# Side-chain swaps in a minibinder for a DUF4402 domain-containing protein

The target is a bacterial DUF4402 domain-containing protein.

Target sequence: MKRKWAAITAGALLATLVASHGWAQEMVIQNNRGLSFGSFVAGSGGSVAVSPSGQRSAGGDVLLIRSGEGIAAEFTVTGDTQATYTIQLPGDDFVTLTGPGSDMFINAFTSAPSGAGGQLSAGGSQSLTVGGTLNVGIAQGPGDYAGTFSVIVNYN

Starting binder sequence: MSEEEVVVKPKLMIELTEEQREEVLEKLKEGNNNYGKFIRGLIEAYKESKGRDNEELAKLIAYLAEKAGDFDPETKKEAEEIVKEYEQ

The two are predicted to dock like this:
Amino acid sequence: MKRKWAAITAGALLATLVASHGWAQEMVIQNNRGLSFGSFVAGSGGSVAVSPSGQRSAGGDVLLIRSGEGIAAEFTVTGDTQATYTIQLPGDDFVTLTGPGSDMFINAFTSAPSGAGGQLSAGGSQSLTVGGTLNVGIAQGPGDYAGTFSVIVNYN
Amino acid sequence: MSEEEVVVKPKLMIELTEEQREEVLEKLKEGNNNYGKFIRGLIEAYKESKGRDNEELAKLIAYLAEKAGDFDPETKKEAEEIVKEYEQ
Repeated sequence: MKRKWAAITAGALLATLVASHGWAQEMVIQNNRGLSFGSFVAGSGGSVAVSPSGQRSAGGDVLLIRSGEGIAAEFTVTGDTQATYTIQLPGDDFVTLTGPGSDMFINAFTSAPSGAGGQLSAGGSQSLTVGGTLNVGIAQGPGDYAGTFSVIVNYN
Repeated sequence: MSEEEVVVKPKLMIELTEEQREEVLEKLKEGNNNYGKFIRGLIEAYKESKGRDNEELAKLIAYLAEKAGDFDPETKKEAEEIVKEYEQ
């Protein structure tokens, strides 16, 4: 008796298995909210830190004004359900802010999740928050400063 | 690899209300009372600033020089010179 039907069935199952391996979803990151250090008075200089949870703190002689809040940057990462991923943040002194006075630098970028600890939900998404530390010069000119930074995500 | 660019907009001292100037004074009193060092920093920023931001710095310097406790005579003299320039 010929086995033509069994061979066709086995071939279809193998093709199905191969096809399923080739359709990994491309990872996407989307910014929902920018990073803000709020409003502060520089005094004789120091730093302003914003944590991934949005908590603000000052170092040196910087004074934080209560009416200005720190805001962590927020992103939505989407991709394969429950997949793990890595977050890459800018290195120290790579990000500059420009404005009325001398350039300011952002150091000590932090995130939640961090490093290789990203994991998408069963729905294929995760919220990612990013904070950093702004360095404020001794004679820092007052006003509005602005710049940009990049966040990179990759599957593990 | 996926990459996203983000805008950052910190606000380094803007126009302060009277309440916000009082807040600054209150925080200086709660700290180590280093009025001279703090005011010295504002004076140096004043020297670098132009126009509206310079005017707002002068207002804060004048307020703190009047309301703060004792601080070094040299800084106090410079603050008074700035107040005179602003009032003209």

All structures and binding outcomes here are computed predictions, and none has been measured experimentally.

## Helix contacts and the start of the strand

The first variant makes the swap G41Q in the binder's second helix, where Gly41 only grazes the target's Gly43 and Ser44. This binder is predicted to bind more weakly than the starting design. It has no reliable pose, but the close approach to the target may leave too little room for glutamine.

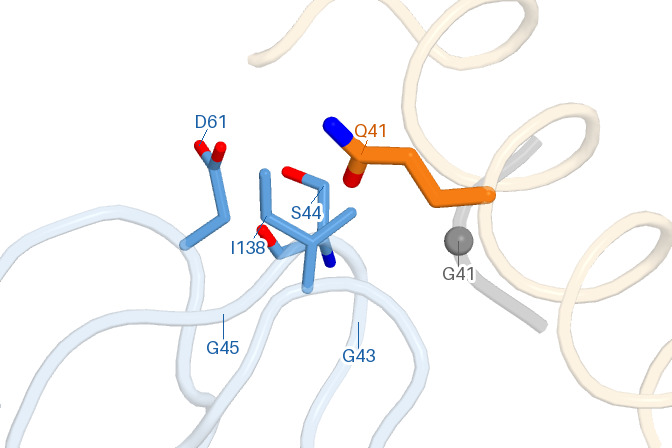
G41Q near target Gly43 and Ser44, with the variant overlaid on the earlier pose, the old side chain in gray, the new one in orange and target residues in blue. Only one of the repeated predictions is pictured each time, with dashes for its possible hydrogen bonds; the text follows the consensus of the predictions, so the two can differ.

E23I replaces a glutamate in the first helix that rests against target Ile65 and Arg66, forming a salt bridge with Arg66 and a hydrogen bond to its backbone. Predicted binding after this swap is weaker. The variant cannot be placed with confidence, though isoleucine could make neither polar interaction.

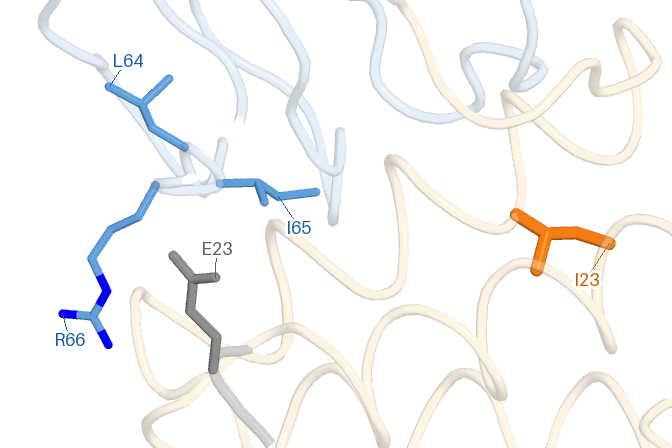
E23I beside target Leu64, Ile65 and Arg66, with the variant overlaid on the earlier pose.

At the start of the binder's strand, S2D changes a serine that hydrogen-bonds to the backbone of target Met27 and Ile29 and pairs with Val153. With this swap, predicted affinity is about preserved, and Ser2 stays. Aspartate keeps the Ile29 and Val153 bonds and lies against Val28 and Ile29, perhaps offsetting the loss of the Met27 bond and of binder Met1's bond to target Asn154.

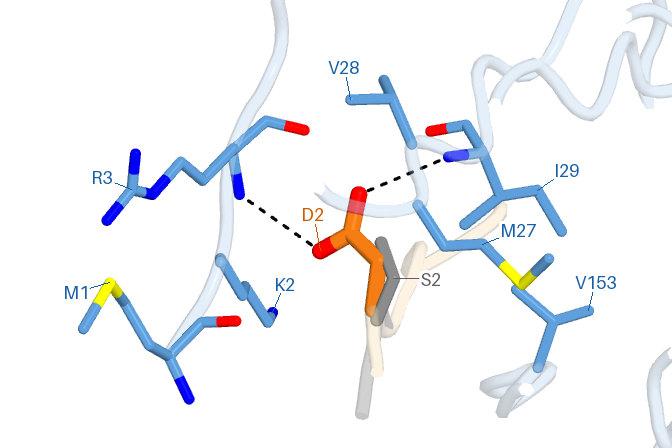
S2D with target Met27, Val28, Ile29 and Val153.

A45F enlarges a second-helix alanine that sits against target Ala139. The variant is expected to bind more weakly than the starting design. No dependable pose emerges, so crowding by the ring is only a possible explanation.

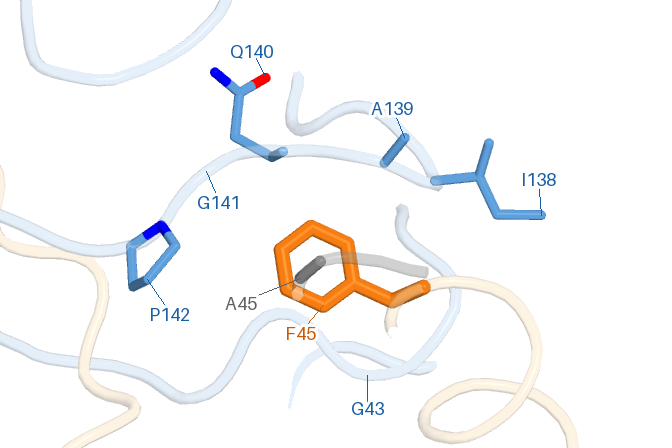
A45F beside the target loop from Ile138 to Pro142.

## The paired strand

E4M replaces a glutamate that touches target Ile29, Gln30, Asn31 and Phe75, hydrogen-bonds to the Asn31 backbone and pairs with Val151. Computed binding is about the same, and the swap is not kept. Methionine retains the pairing and most of the packing, while the Gln30 contact, the Asn31 bond and binder Glu44's contact with target Ala139 disappear. The charge at position 4 therefore seems dispensable.

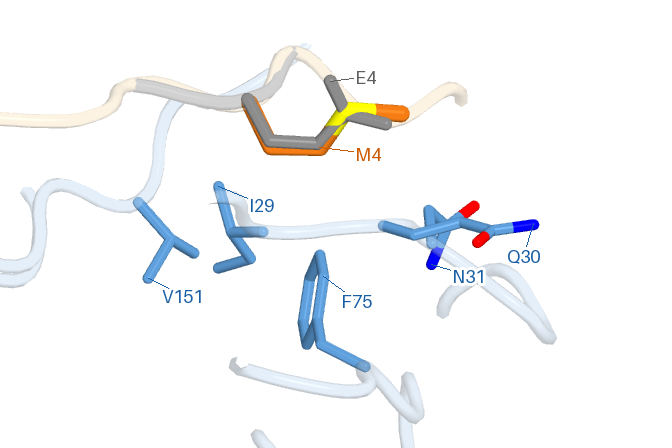
E4M among target Ile29, Gln30, Asn31, Phe75 and Val151.

P10V changes a strand proline that nestles among target Phe37, Leu97, Leu134 and Tyr145 and pairs with the Tyr145 backbone. Here predicted affinity climbs sharply, and the variant becomes the best design so far. Valine keeps those contacts and adds Phe40. Binder Val7 and Lys9 also gain backbone hydrogen bonds to target Leu35, although binder Gln20 leaves target Ile65. Proline has no backbone NH and distorts β-strands, so removing it probably allows more regular pairing.

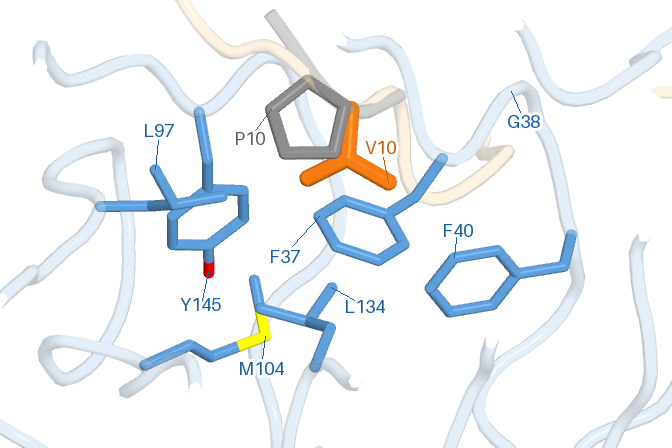
P10V among target Phe37, Phe40, Leu97, Leu134 and Tyr145.

In this new background, L12V shortens a leucine that contacts target Phe40, Ala42, Met104, Gln140, Pro142 and Tyr145 and pairs with Gly143. The variant is predicted to bind more strongly than the best design so far and takes its place. Valine keeps only Phe40, Pro142, Tyr145 and the pairing, so added contact does not explain the gain. Its β-branched shape may suit the end of the strand better.

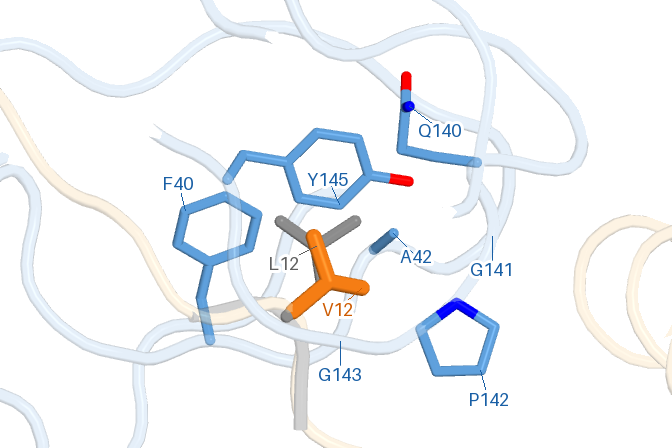
L12V with target Phe40, Pro142, Gly143 and Tyr145.

V8K puts a charge in place of a valine that pairs with target Gly147 and is enclosed by Leu35, Phe37, Leu97, Ile106 and Phe149. Modelled binding after the swap is far weaker. Lysine merely brushes Leu35, Tyr145 and Ala146, and binder Glu5 and Val7 lose their bonds to target Thr148 and Leu35. This hydrophobic site is likely a costly place for a charge.

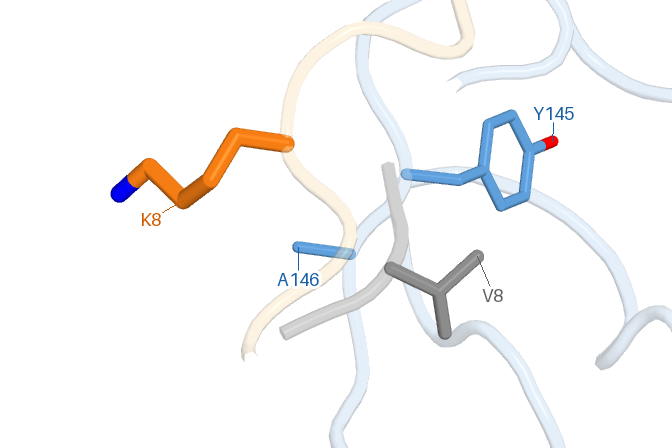
V8K near target Tyr145 and Ala146, with the earlier binder overlaid on the new pose.

## Helices against the Arg66 and Pro142 loops

E23H revisits binder Glu23, which in the best design so far touches target Ile65 and hydrogen-bonds to the Arg66 backbone. With histidine there, predicted affinity drops steeply. The ring makes only glancing contact with Leu64 and Arg66. Binder Gln20 also loses its bond to target Ser67, and binder Lys27 lets go of target Leu63 and Leu64. Taken with E23I, this suggests that glutamate's reach and charge help hold the helix against the loop.

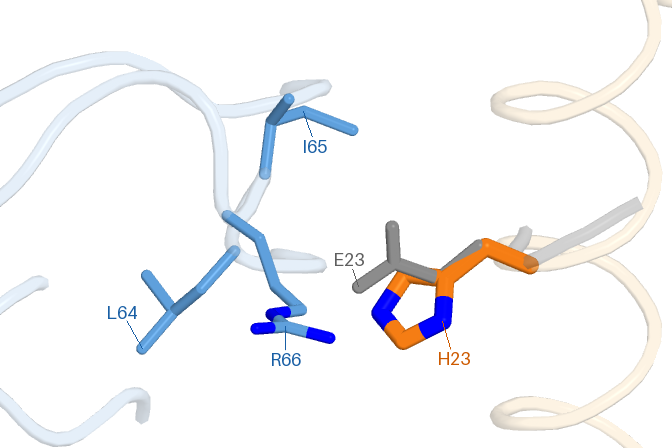
E23H beside target Leu64, Ile65 and Arg66.

L57Y lies in the third helix, where Leu57 now has no consistent contact with the target. The variant is predicted to bind more strongly and becomes the best design so far. Tyrosine reaches target Pro142, while binder Lys27 loses its contact with target Leu63. Aromatic rings pack well against proline, which may account for the gain.

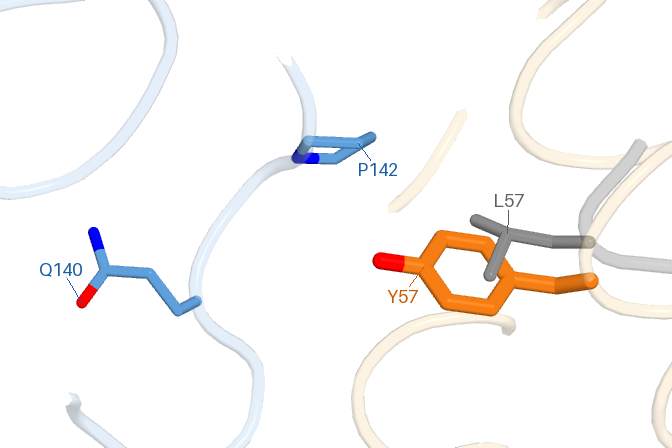
L57Y near target Gln140 and Pro142.

Y57M exchanges that tyrosine, resting on target Pro142, for a flexible side chain. Predicted binding is far weaker, so Tyr57 stays. Methionine still touches Pro142, and the contacts alone do not explain the drop. A broad, rigid ring may matter more than simply reaching the proline.

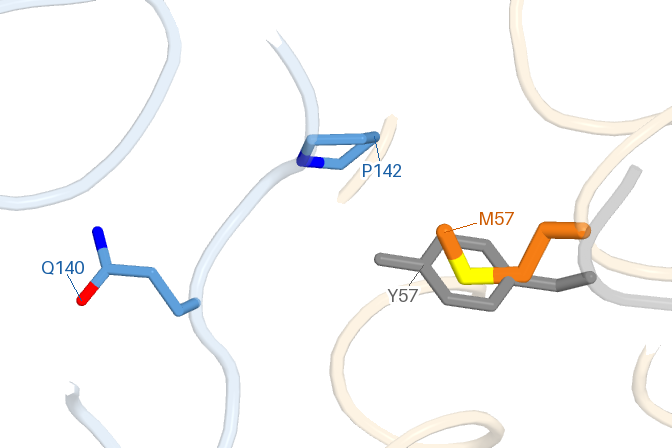
Y57M near target Gln140 and Pro142.

## The strand's inward face

V10F enlarges the valine that sits among target Phe37, Phe40, Leu97, Leu134 and Tyr145. Expected affinity is about preserved, and Val10 is retained. Phenylalanine keeps those contacts and adds Met104. Binder Lys9 gains a bond to target Ser36, while binder Val8 and Lys11 stop packing against target Gly147 and Ser39, respectively. The pocket apparently accepts either size, consistent with P10V having helped mainly by removing proline.

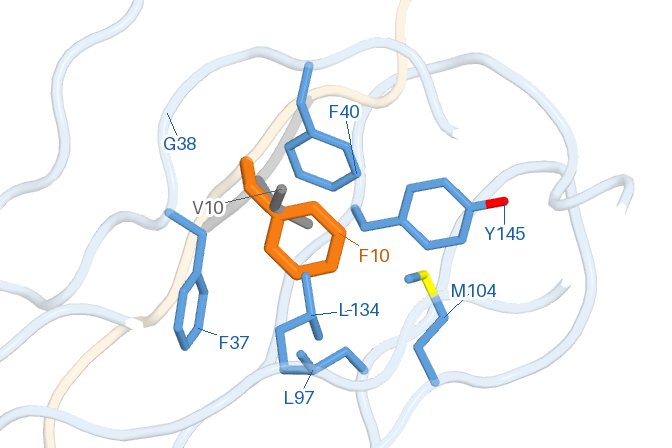
V10F among target Phe37, Phe40, Leu97, Met104, Leu134 and Tyr145.

V8K is next made in the design carrying Tyr57, where Val8 has the same hydrophobic neighbors as before. This binder is predicted to bind far more weakly than the best design so far. Lysine now stays in the site, keeping the Gly147 pairing and all the packing except with Phe37, and bonds to the target's Thr148 backbone. That bond probably cannot repay the cost of burying a charge.

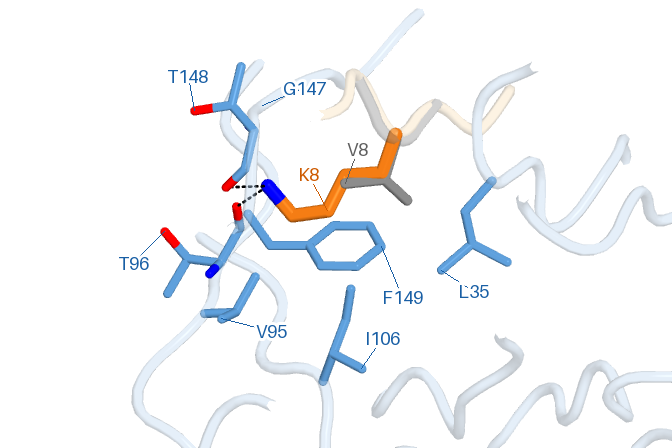
V8K among target Leu35, Ile106, Gly147, Thr148 and Phe149.

## The second helix and the strand's outward face

A45F is also repeated in this background, with Ala45 still against target Ala139. Computed binding after the swap is far weaker. Phenylalanine touches Ala139, but contacts vanish elsewhere: binder Lys27 with target Leu64, binder Phe38 with target Val41, and binder Asp53 with target Pro142. The bulky ring plausibly pushes the helices away from the target.

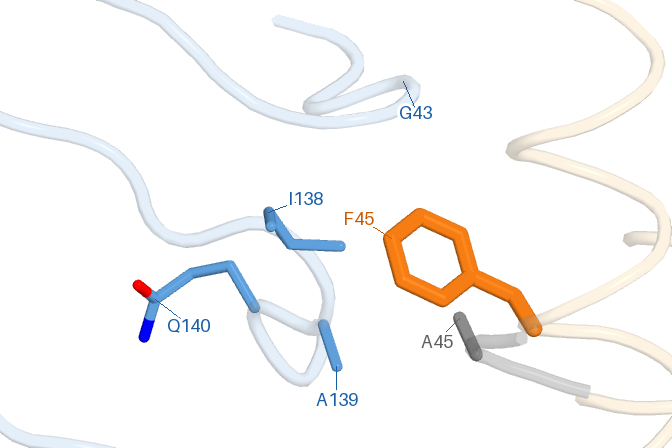
A45F beside target Gly43, Ile138, Ala139 and Gln140.

F38I replaces a second-helix ring that spans target Val41, Gly43, Asp61 and Leu63. With isoleucine, predicted affinity falls. Only the Asp61 and Leu63 contacts remain, and binder Lys27 loses its bond to target Leu64. The smaller side chain seems unable to cover both loops.

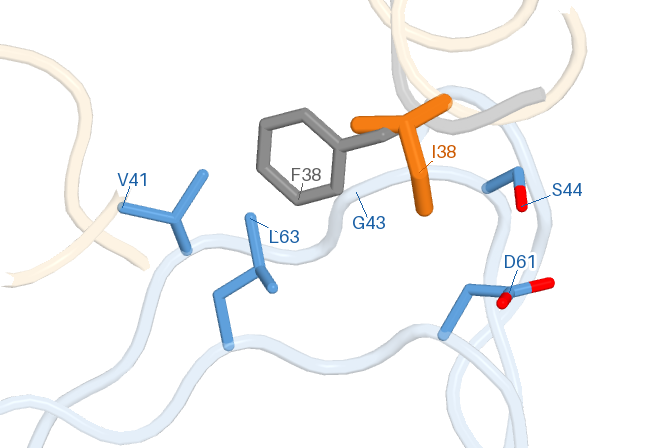
F38I with target Val41, Gly43, Asp61 and Leu63.

V7Y changes a strand valine whose only interaction is backbone pairing with target Leu35. The variant is expected to bind about as strongly as the best design so far and is not adopted. Tyrosine keeps the pairing and leans on Thr148, while binder Gln20 loses contact with target Ile65. This position appears to contribute mainly through its backbone.

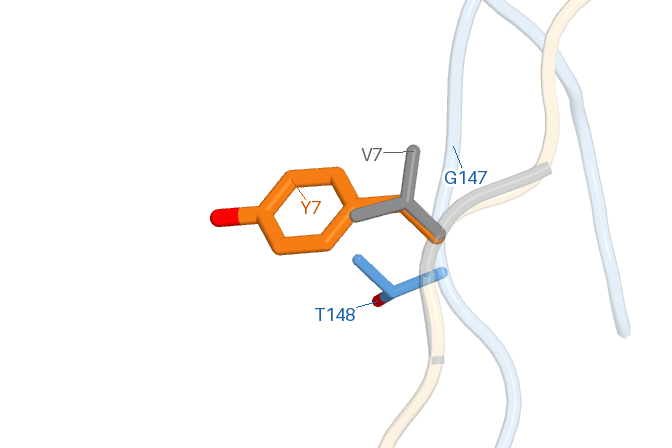
V7Y beside target Gly147 and Thr148.

## What the target favors

The best design overall carries P10V, L12V and L57Y. It has a confidently modelled interface and is predicted to bind far more strongly than the starting design.

Final binder sequence: MSEEEVVVKVKVMIELTEEQREEVLEKLKEGNNNYGKFIRGLIEAYKESKGRDNEEYAKLIAYLAEKAGDFDPETKKEAEEIVKEYEQ

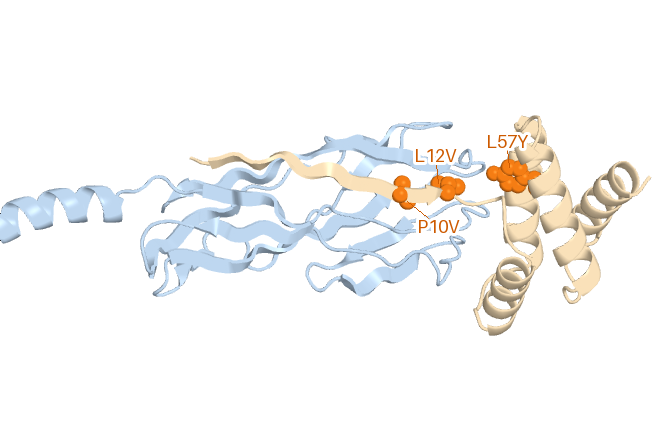
The final complex, with the target in pale blue, the binder in pale orange and the side chains that differ from the start as orange spheres.

The predictions favor a regular binder strand that pairs on one side with the target's Gly143 to Val153 segment and on the other with Leu35 to Phe40. Its inward side chains should be hydrophobic, with valine at position 8, valine or phenylalanine at 10, and valine in preference to leucine at 12. Positions 2, 4 and 7 each tolerate the one alternative tried, with backbone pairing intact.

On the helices, the predictions favor glutamate at 23 beside target Arg66, phenylalanine at 38 across target Val41 and Leu63, and tyrosine at 57 against target Pro142. Positions 41 and 45 approach the target closely and do better as glycine and alanine. The choices to avoid are proline at 10, a buried charge at 8, added bulk at 41 or 45, and replacing Glu23, Phe38 or Tyr57 with side chains that lack their charge or aromatic ring.